A minibinder against an archaeal Lrp/AsnC family regulator

The surface covered by the binder was a patch of beta sheet, together with the adjoining loops, on an archaeal transcriptional regulator of the Lrp/AsnC family. The binder was a helical protein of 80 residues. No binding was measured here; every structure and every effect was predicted.

Target sequence: MITAYFLCKARQGKLKIAANSLREHEELEDVNETLGNYDIICKGVFEDMDDLKTFIQNKLQITDGIKDTETLMVIG

Starting binder: SLEEAAMKLASMPAPEFSEAAELILYRIAGKEYESPEEEREPARRAKAFLEGEGREEFEKSFSEEEREAILRALEEIINS

Predicted complex (target, then binder):
Amino acid sequence: MITAYFLCKARQGKLKIAANSLREHEELEDVNETLGNYDIICKGVFEDMDDLKTFIQNKLQITDGIKDTETLMVIG
Amino acid sequence: SLEEAAMKLASMPAPEFSEAAELILYRIAGKEYESPEEEREPARRAKAFLEGEGREEFEKSFSEEEREAILRALEEIINS
């Protein structure tokens, strides 16, 4: 199992759309709208690296209202 | 856990809390910086905020154990 945190920037005016769209992904939990250098921080748990990469490519990066993402994989 | 404490920080109502959370999550993930000062200076600012301007909200929202873990993580960044 791999835990990852996703730090996302929303497109201007689309924070609510982006956050709500992210909450629809069953892989994600703890979707938080934030005030720092990013607009959204959320957590996901994945079976392996291939599952994580597939989620990023097919769901995360195409989520409505998302401009940029950074993935922080827990090293443990 | 430190990760859970960081996510709780991220939800707090001021940008300095979210910035602290980002620094801690970056460190947990082993994210490399071009220079150590890129994380040290923000970590100093975050620690100063939690001990000053943000202190009341920090103490109100976090247990002593959570606060110690967060401050220790920031201190490790500062001293790295």

The binder's first two helices lay across the sheet, with the second also reaching the target loop from Leu35 to Tyr38. Each trial was made on the best design so far, which I call the template. Mutated residues always belong to the binder.

The first trial changed glutamate 3 to glutamine, glutamate 22 to aspartate and leucine 25 to phenylalanine. Glu3 and Leu25 had rested on target Tyr5, while Glu22 hydrogen-bonded to target Asn37 and the backbone of Asn37 and Tyr38. Predicted binding was severely impaired. No reliable complex emerged, and with three interface residues altered together, the blame could not be assigned.

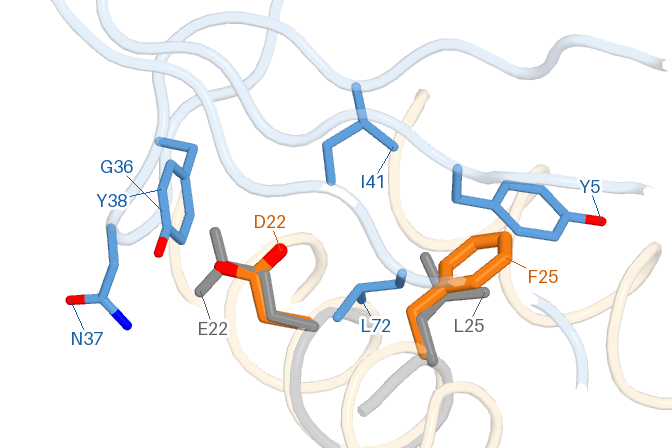
Glutamate 22 to aspartate and leucine 25 to phenylalanine near target Tyr5, Asn37 and Tyr38, with old side chains gray, new ones orange and target residues blue. These views use one predicted model apiece and draw its polar contacts as dashes; only those that persist from model to model count as bonds in the text.

Next came methionine 7 to glutamine, in the first helix, where the methionine lay against target Tyr5, Ile41 and Cys42. Computed affinity fell steeply relative to the template, and the binder found no convincing position. Glutamine is similar in length, so the likely problem was a polar amide on a largely hydrophobic patch.

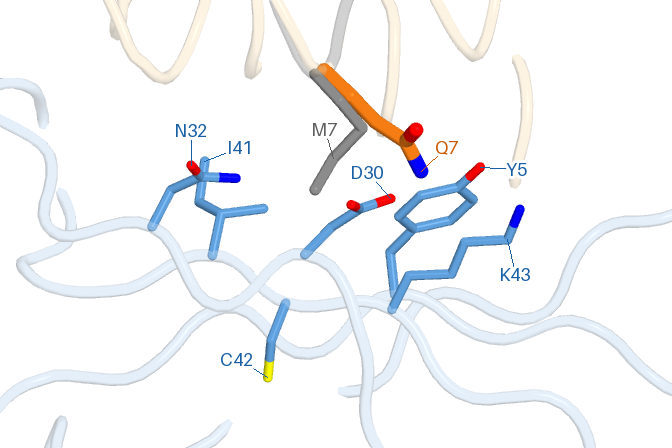
Methionine 7 to glutamine, with target Tyr5, Ile41 and Cys42.

Isoleucine 77 to valine altered a residue in the fifth helix that had no steady contact with the target. In a word, the prediction was neutral. Valine made no lasting contact either, and one methyl group there apparently mattered little.

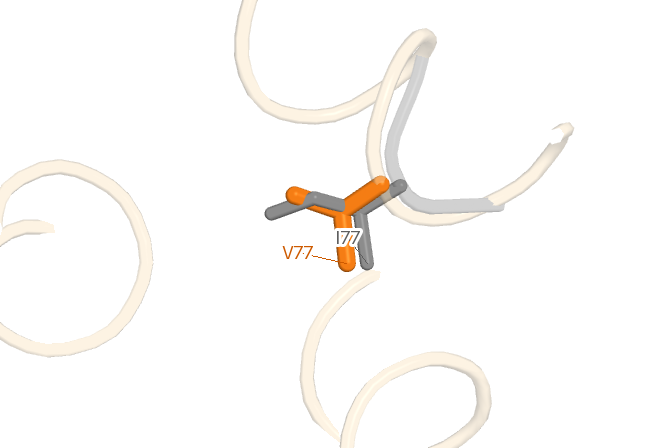
Isoleucine 77 to valine, with no target residue near enough to draw.

The fourth trial combined alanine 14 to serine, glutamate 19 to aspartate and alanine 29 to proline. Ala14 had grazed target Leu35, Glu19 had grazed Gly36 and Asn37, and Ala29 sat on target Leu72. Predicted affinity came out far behind the template's, with no dependable pose. I suspected the proline, which lacks the amide hydrogen a helix needs, but it was not tested alone.

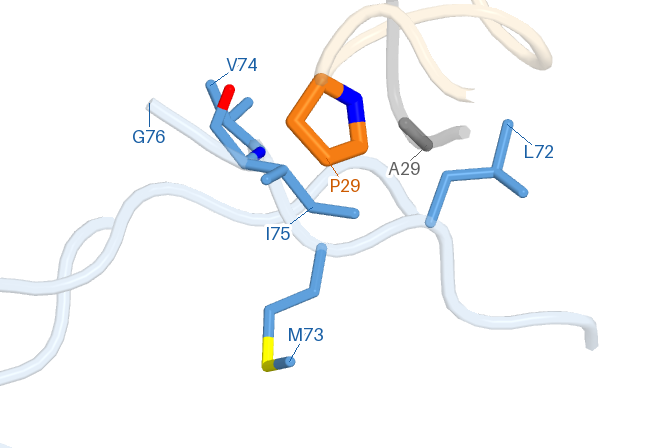
Alanine 29 to proline, with target Leu72, Met73 and Val74.

Serine 18 to alanine removed a hydroxyl from a residue that hydrogen-bonded to the backbone of target Leu35. Computationally, this binder bound comparably to the template and was not adopted. Alanine only brushed target Thr34, Leu35 and Gly36. The bond seemed dispensable, perhaps offset by alanine's preference for helices.

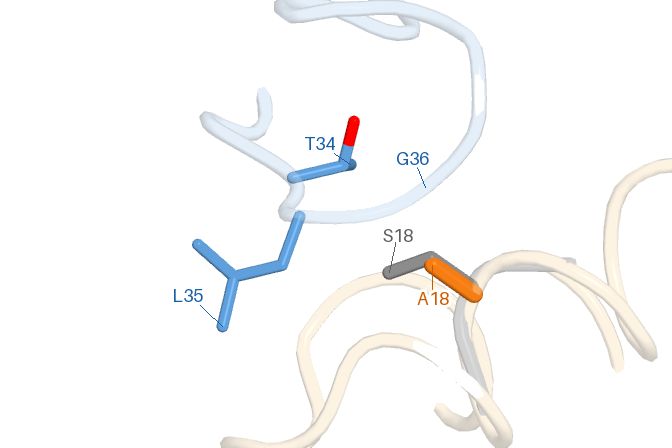
Serine 18 to alanine, with target Thr34, Leu35 and Gly36.

The sixth trial changed glutamate 19 to isoleucine, tyrosine 33 to phenylalanine and glutamate 38 to threonine. Of these, only Glu19 had touched the target, lightly, at Gly36 and Asn37. Binding was expected to be stronger, and the variant became the template. Ile19 skimmed Gly36, the other two stayed clear, and binder Ala10 now packed against target Ile41. The binder may have seated a little better, though no single mutation could be credited.

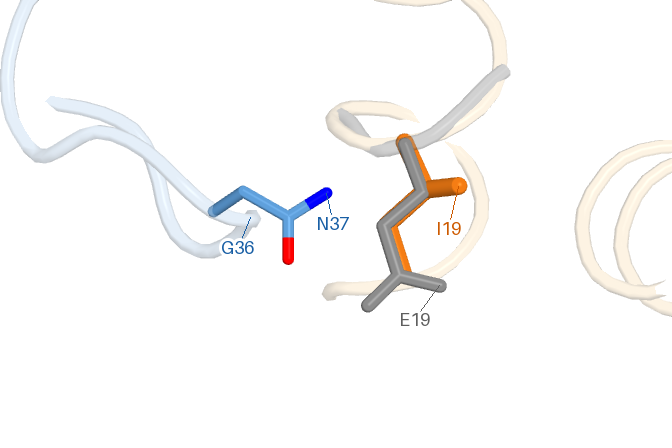
Glutamate 19 to isoleucine, with target Gly36 and Asn37.

Serine 11 to asparagine enlarged a first-helix residue that had only just reached target Asn32. Predicted binding was impaired. Yet the asparagine packed and hydrogen-bonded with Asn32, and binder Leu25 gained contact with target Ile41. The contacts did not explain the loss, although asparagine is generally a poor helix former.

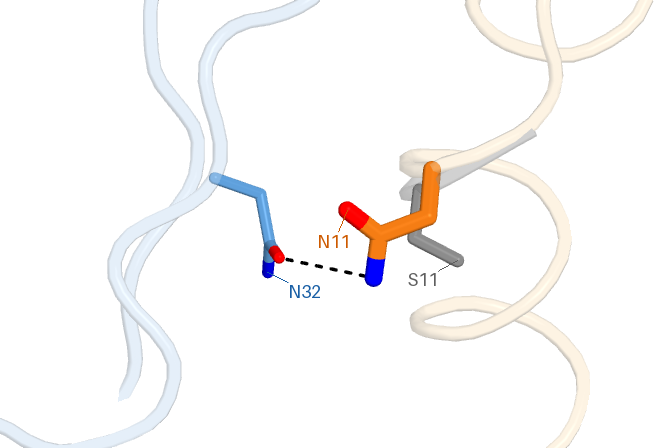
Serine 11 to asparagine, with target Asn32.

Alanine 14 to aspartate, glutamate 22 to arginine and leucine 25 to methionine were tried together. Ala14 had been at the edge of target Leu35, Glu22 bonded to the Asn37 and Tyr38 stretch, and Leu25 lay on Tyr5. Modelled affinity decreased sharply, and the docking became uncertain. Arginine cannot accept hydrogen bonds as a carboxylate does, a plausible cause, though the other mutations may have contributed.

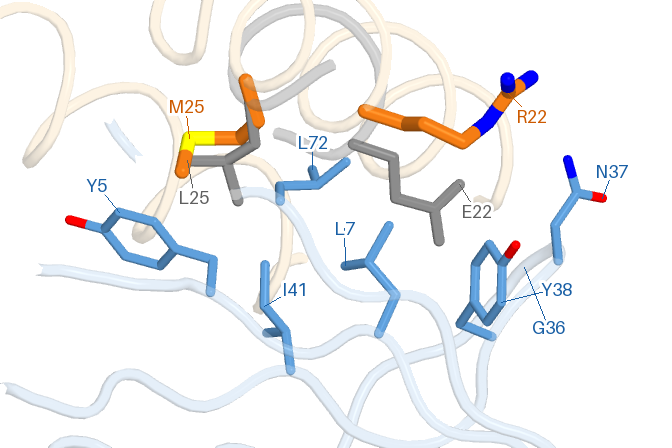
Glutamate 22 to arginine and leucine 25 to methionine, with target Tyr5, Asn37 and Tyr38.

Proline 42 to alanine fell in the third helix, where the proline had no stable contact with the target. The predicted verdict was better, and the mutation joined the template. Ala42 also stayed off the target, but binder Lys31 gained a hydrogen bond to the backbone of target Thr71. A more regular helix may have helped position the preceding loop, which carries Lys31.

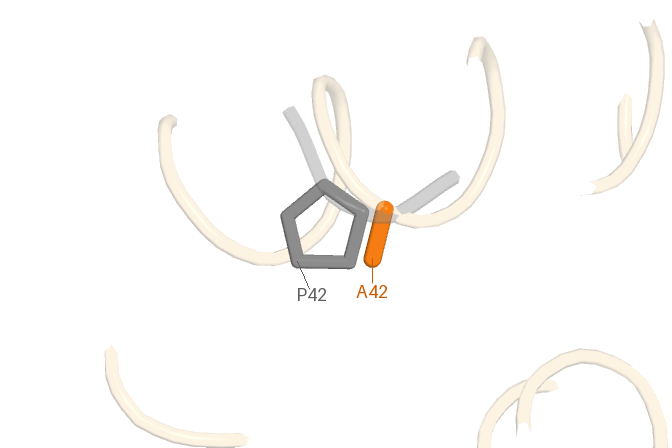
Proline 42 to alanine, with no target residue in range.

The tenth trial changed alanine 10 to threonine, glutamate 22 to tyrosine and tyrosine 26 to histidine. Ala10 had touched target Ile41, Glu22 held the target loop, and Tyr26 lay on target Leu7 and Leu72 while hydrogen-bonding to Tyr38. In predicted affinity the variant trailed the template badly, and no trustworthy complex formed. Losing the carboxylate and shrinking the neighbouring ring could both have counted.

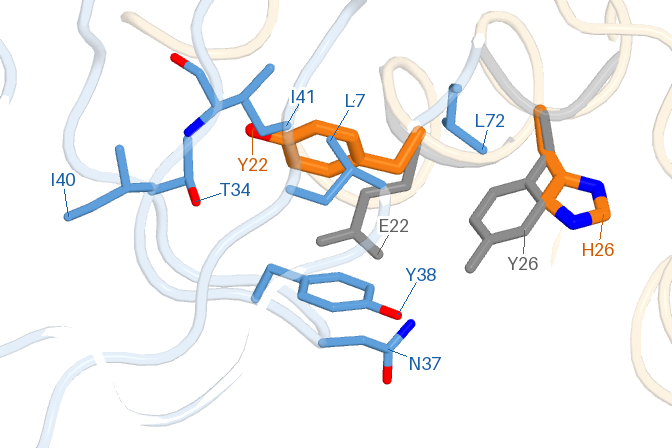
Glutamate 22 to tyrosine and tyrosine 26 to histidine, with target Leu7, Asn37, Tyr38 and Leu72.

Glycine 30 to alanine, lysine 31 to histidine and phenylalanine 33 to glutamine all lay in the loop after the second helix. Gly30 and Phe33 had brushed target Ile75 and Asn37, respectively. Lys31 formed a salt bridge with target Glu70, bonded to the Thr71 backbone and leaned on Leu72. In the calculation this binder compared very unfavorably with the template. His31 kept Leu72 and hydrogen-bonded to Glu70, as did binder Tyr26, but the salt bridge and backbone bond were gone. Ala30 and Gln33 made no steady contact, and Ala10 left target Ile41. Losing either lysine's charge and reach or glycine's flexibility might explain it.

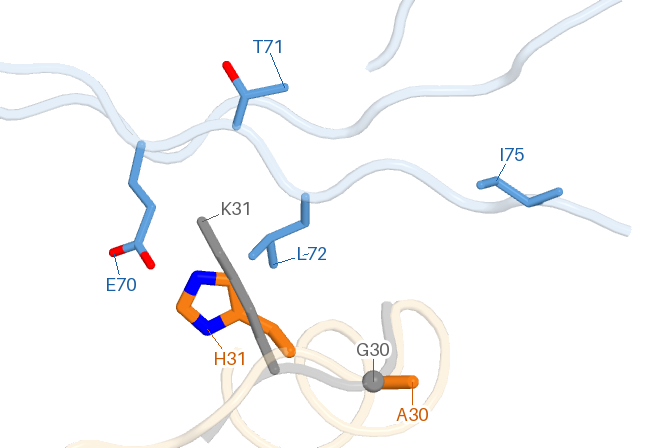
Lysine 31 to histidine and glycine 30 to alanine, with target Glu70, Thr71, Leu72 and Ile75.

The twelfth trial brought glutamate 3 to leucine, serine 11 to phenylalanine and alanine 29 to asparagine, at residues that had met target Tyr5, Asn32 (faintly) and Leu72, respectively. Expected binding was far weaker than the template's, with no settled pose. Extra bulk at position 11 or a polar group against Leu72 were possible causes.

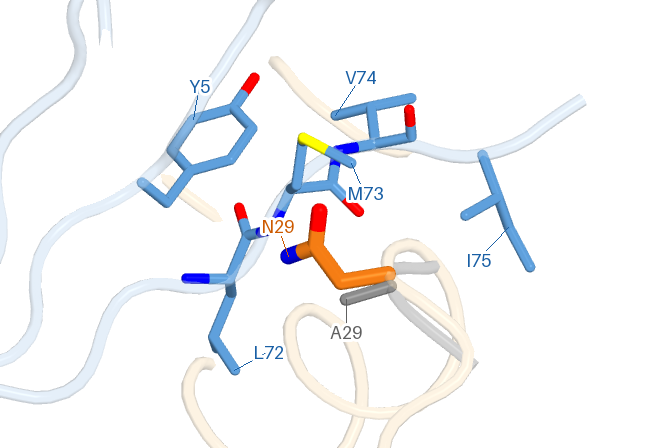
Alanine 29 to asparagine, with target Leu72 and Val74.

Isoleucine 19 to leucine moved the branch point of a side chain that had skimmed target Gly36. Binding was predicted to suffer. Leucine brushed target Asn37 instead. Such faint contacts explained little, but shape seemed to matter here beyond hydrophobicity.

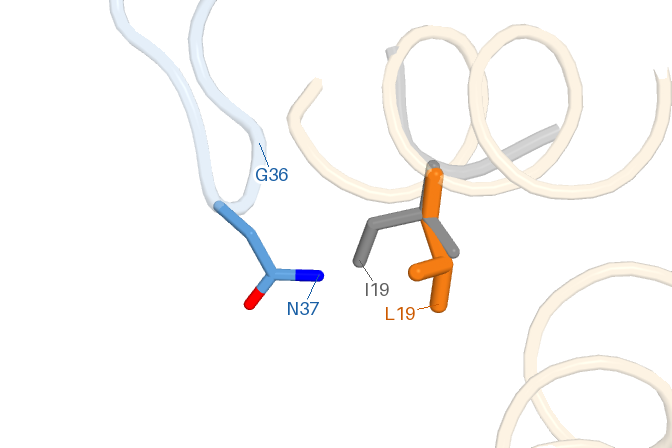
Isoleucine 19 to leucine, with target Gly36 and Asn37.

Glutamate 22 to aspartate was then tried alone. The glutamate had nestled against target Gly36, Asn37 and Tyr38, bonding to both backbone and the Asn37 side chain. Computed affinity dropped drastically, and the binder could not be placed reliably. Since the charge was unchanged, being one methylene short probably kept the carboxylate from its partners. This mutation could by itself have accounted for the first trial.

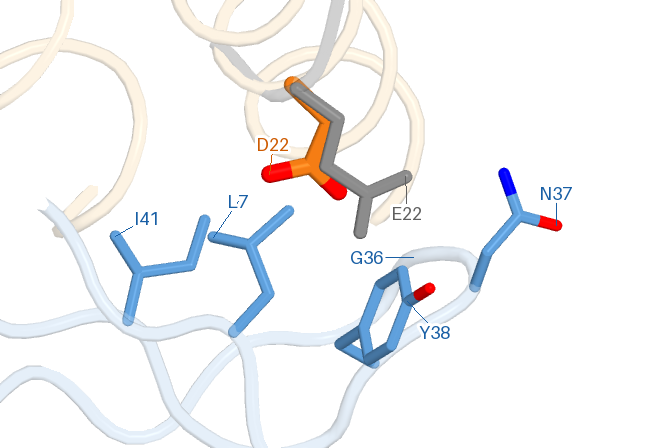
Glutamate 22 to aspartate, with target Gly36, Asn37 and Tyr38.

Tyrosine 26 to arginine replaced the ring that covered target Leu7 and Leu72 and hydrogen-bonded to Tyr38. The prediction, in short, was much worse. Arginine kept Leu72 and made a salt bridge with target Glu70, but lost Leu7 and Tyr38. Binder Glu22 picked up Leu7 while giving up Gly36 and its bond to the Asn37 backbone, and Ser18 no longer packed on Leu35. The new ion pair apparently could not repay the lost ring and the loosened hold on the loop.

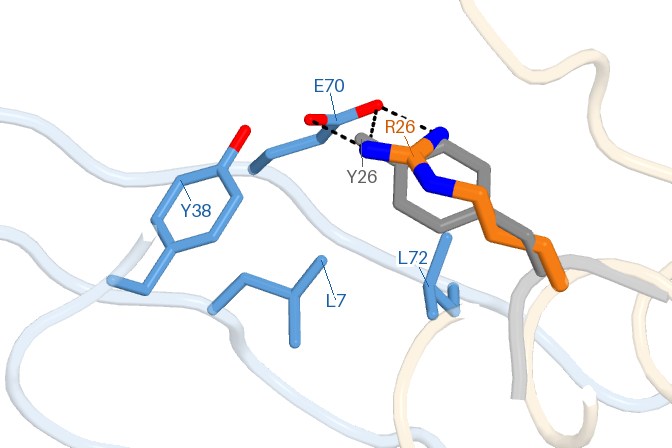
Tyrosine 26 to arginine, with target Leu7, Tyr38, Glu70 and Leu72.

Proline 15 to lysine changed the start of the second helix, where the proline rested on target Leu35. Predicted affinity came out ahead, and this variant became the template. Lysine rested on Leu35 too, presumably through its aliphatic stem. With no new contact, the reason for the gain was unclear.

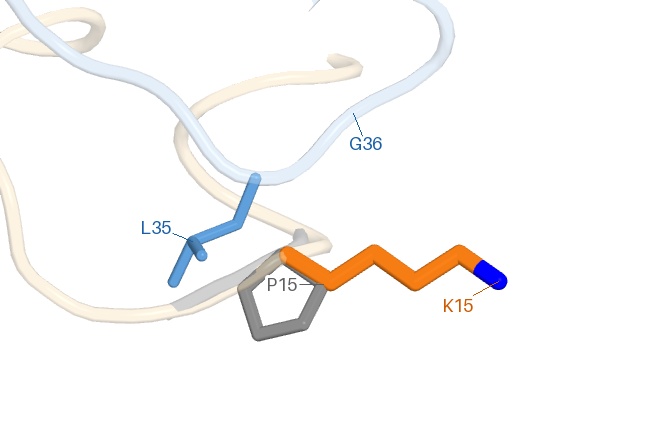
Proline 15 to lysine, with target Leu35 and Gly36.

The seventeenth trial changed alanine 21 to valine, alanine 29 to serine and phenylalanine 33 to glutamine. Ala21 and Phe33 had been marginally in touch with target Ile41 and Asn37, and Ala29 sat on Leu72. As modelled, the variant bound less favorably than the template. Val21 packed on Ile41, Ser29 kept Leu72, Gln33 drew away and Lys31 added packing on target Glu70. In the first helix, however, Glu3 lost a hydrogen bond to target Tyr5, Met7 lost Asp30 and Ala10 lost Ile41. The valine may have nudged that helix away, though it was not isolated.

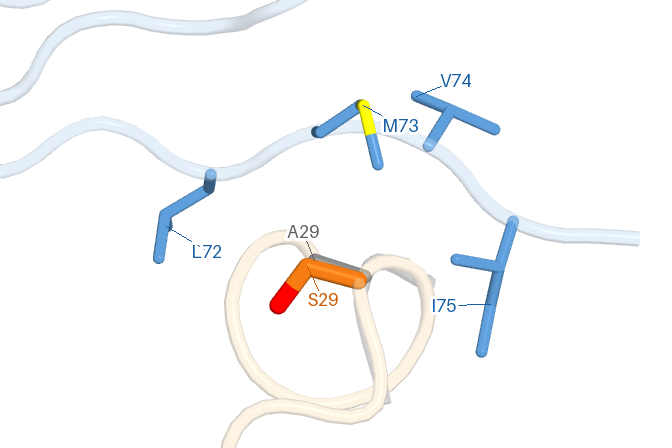
Alanine 29 to serine, with target Leu72 and Val74.

Glutamate 3 to aspartate, isoleucine 19 to tryptophan and alanine 29 to isoleucine came next. Glu3 had hydrogen-bonded to target Tyr5 and touched Val74, Ile19 now lay against Gly36, and Ala29 against Leu72. We would expect much weaker binding than the template's, and no credible pose was found. Shorter reach at position 3 or crowding at the other two could have been responsible.

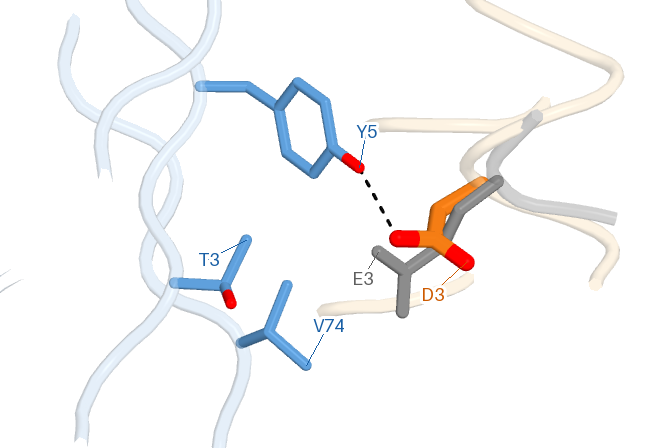
Glutamate 3 to aspartate, with target Thr3, Tyr5 and Val74.

Another trial combined glutamate 3 to lysine, methionine 7 to glutamine and lysine 31 to tryptophan. Glu3 and Met7 had flanked target Tyr5, with Met7 also on Asp30, Ile41 and Cys42, while Lys31 engaged Glu70, Thr71 and Leu72. Predicted binding was heavily impaired, and the complex was left ill defined. Gln7 had been enough to do this on the starting design, so little could be learned about its companions.

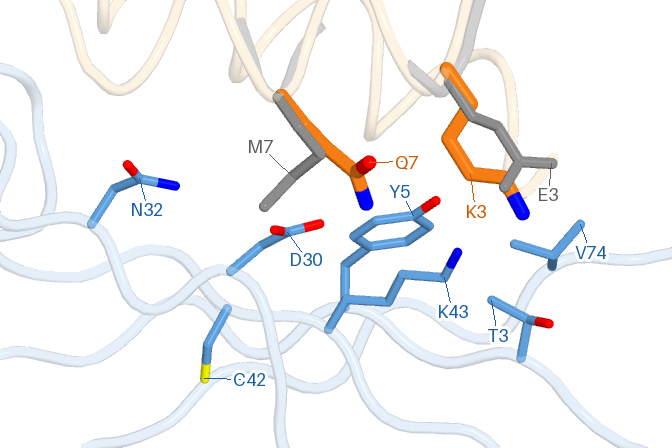
Methionine 7 to glutamine and glutamate 3 to lysine, with target Tyr5, Asp30, Cys42 and Val74.

The best design was therefore the template from the sixteenth trial, carrying Lys15, Ile19, Phe33, Thr38 and Ala42. It was predicted to bind far better than the start, with a confidently modelled interface.

Final binder: SLEEAAMKLASMPAKEFSIAAELILYRIAGKEFESPETEREAARRAKAFLEGEGREEFEKSFSEEEREAILRALEEIINS

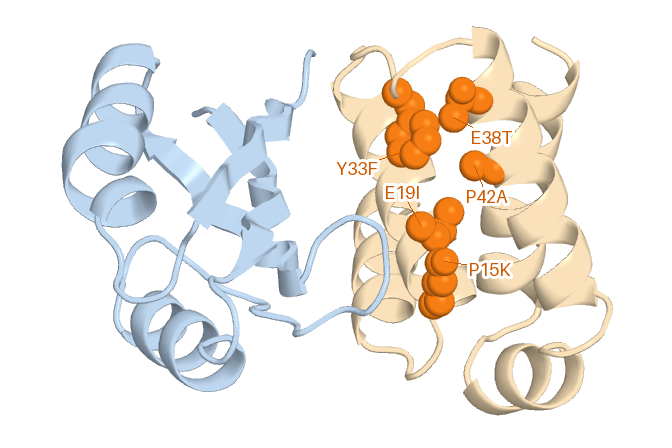
The final complex, with the target pale blue, the binder pale orange and side chains that differ from the start as orange spheres.

For this target, the predictions favored three binder residues most clearly: hydrophobic Met7 on the patch around target Tyr5 and Ile41, full-length Glu22 against the Asn37 and Tyr38 loop, and aromatic Tyr26 across Leu7 and Leu72. They were also consistent with keeping Glu3 and Leu25 on target Tyr5, small alanines at 10 and 29, and Lys31 beside target Glu70, although those were only changed in combination. At the rim they preferred lysine to proline at 15, isoleucine to leucine at 19 and serine to asparagine at 11, and accepted serine or alanine at 18. Away from the interface, they favored alanine over proline at 42. The things to avoid were a polar amide at 7, a shortened acid at 22, and trading the ring at 26 for a salt bridge.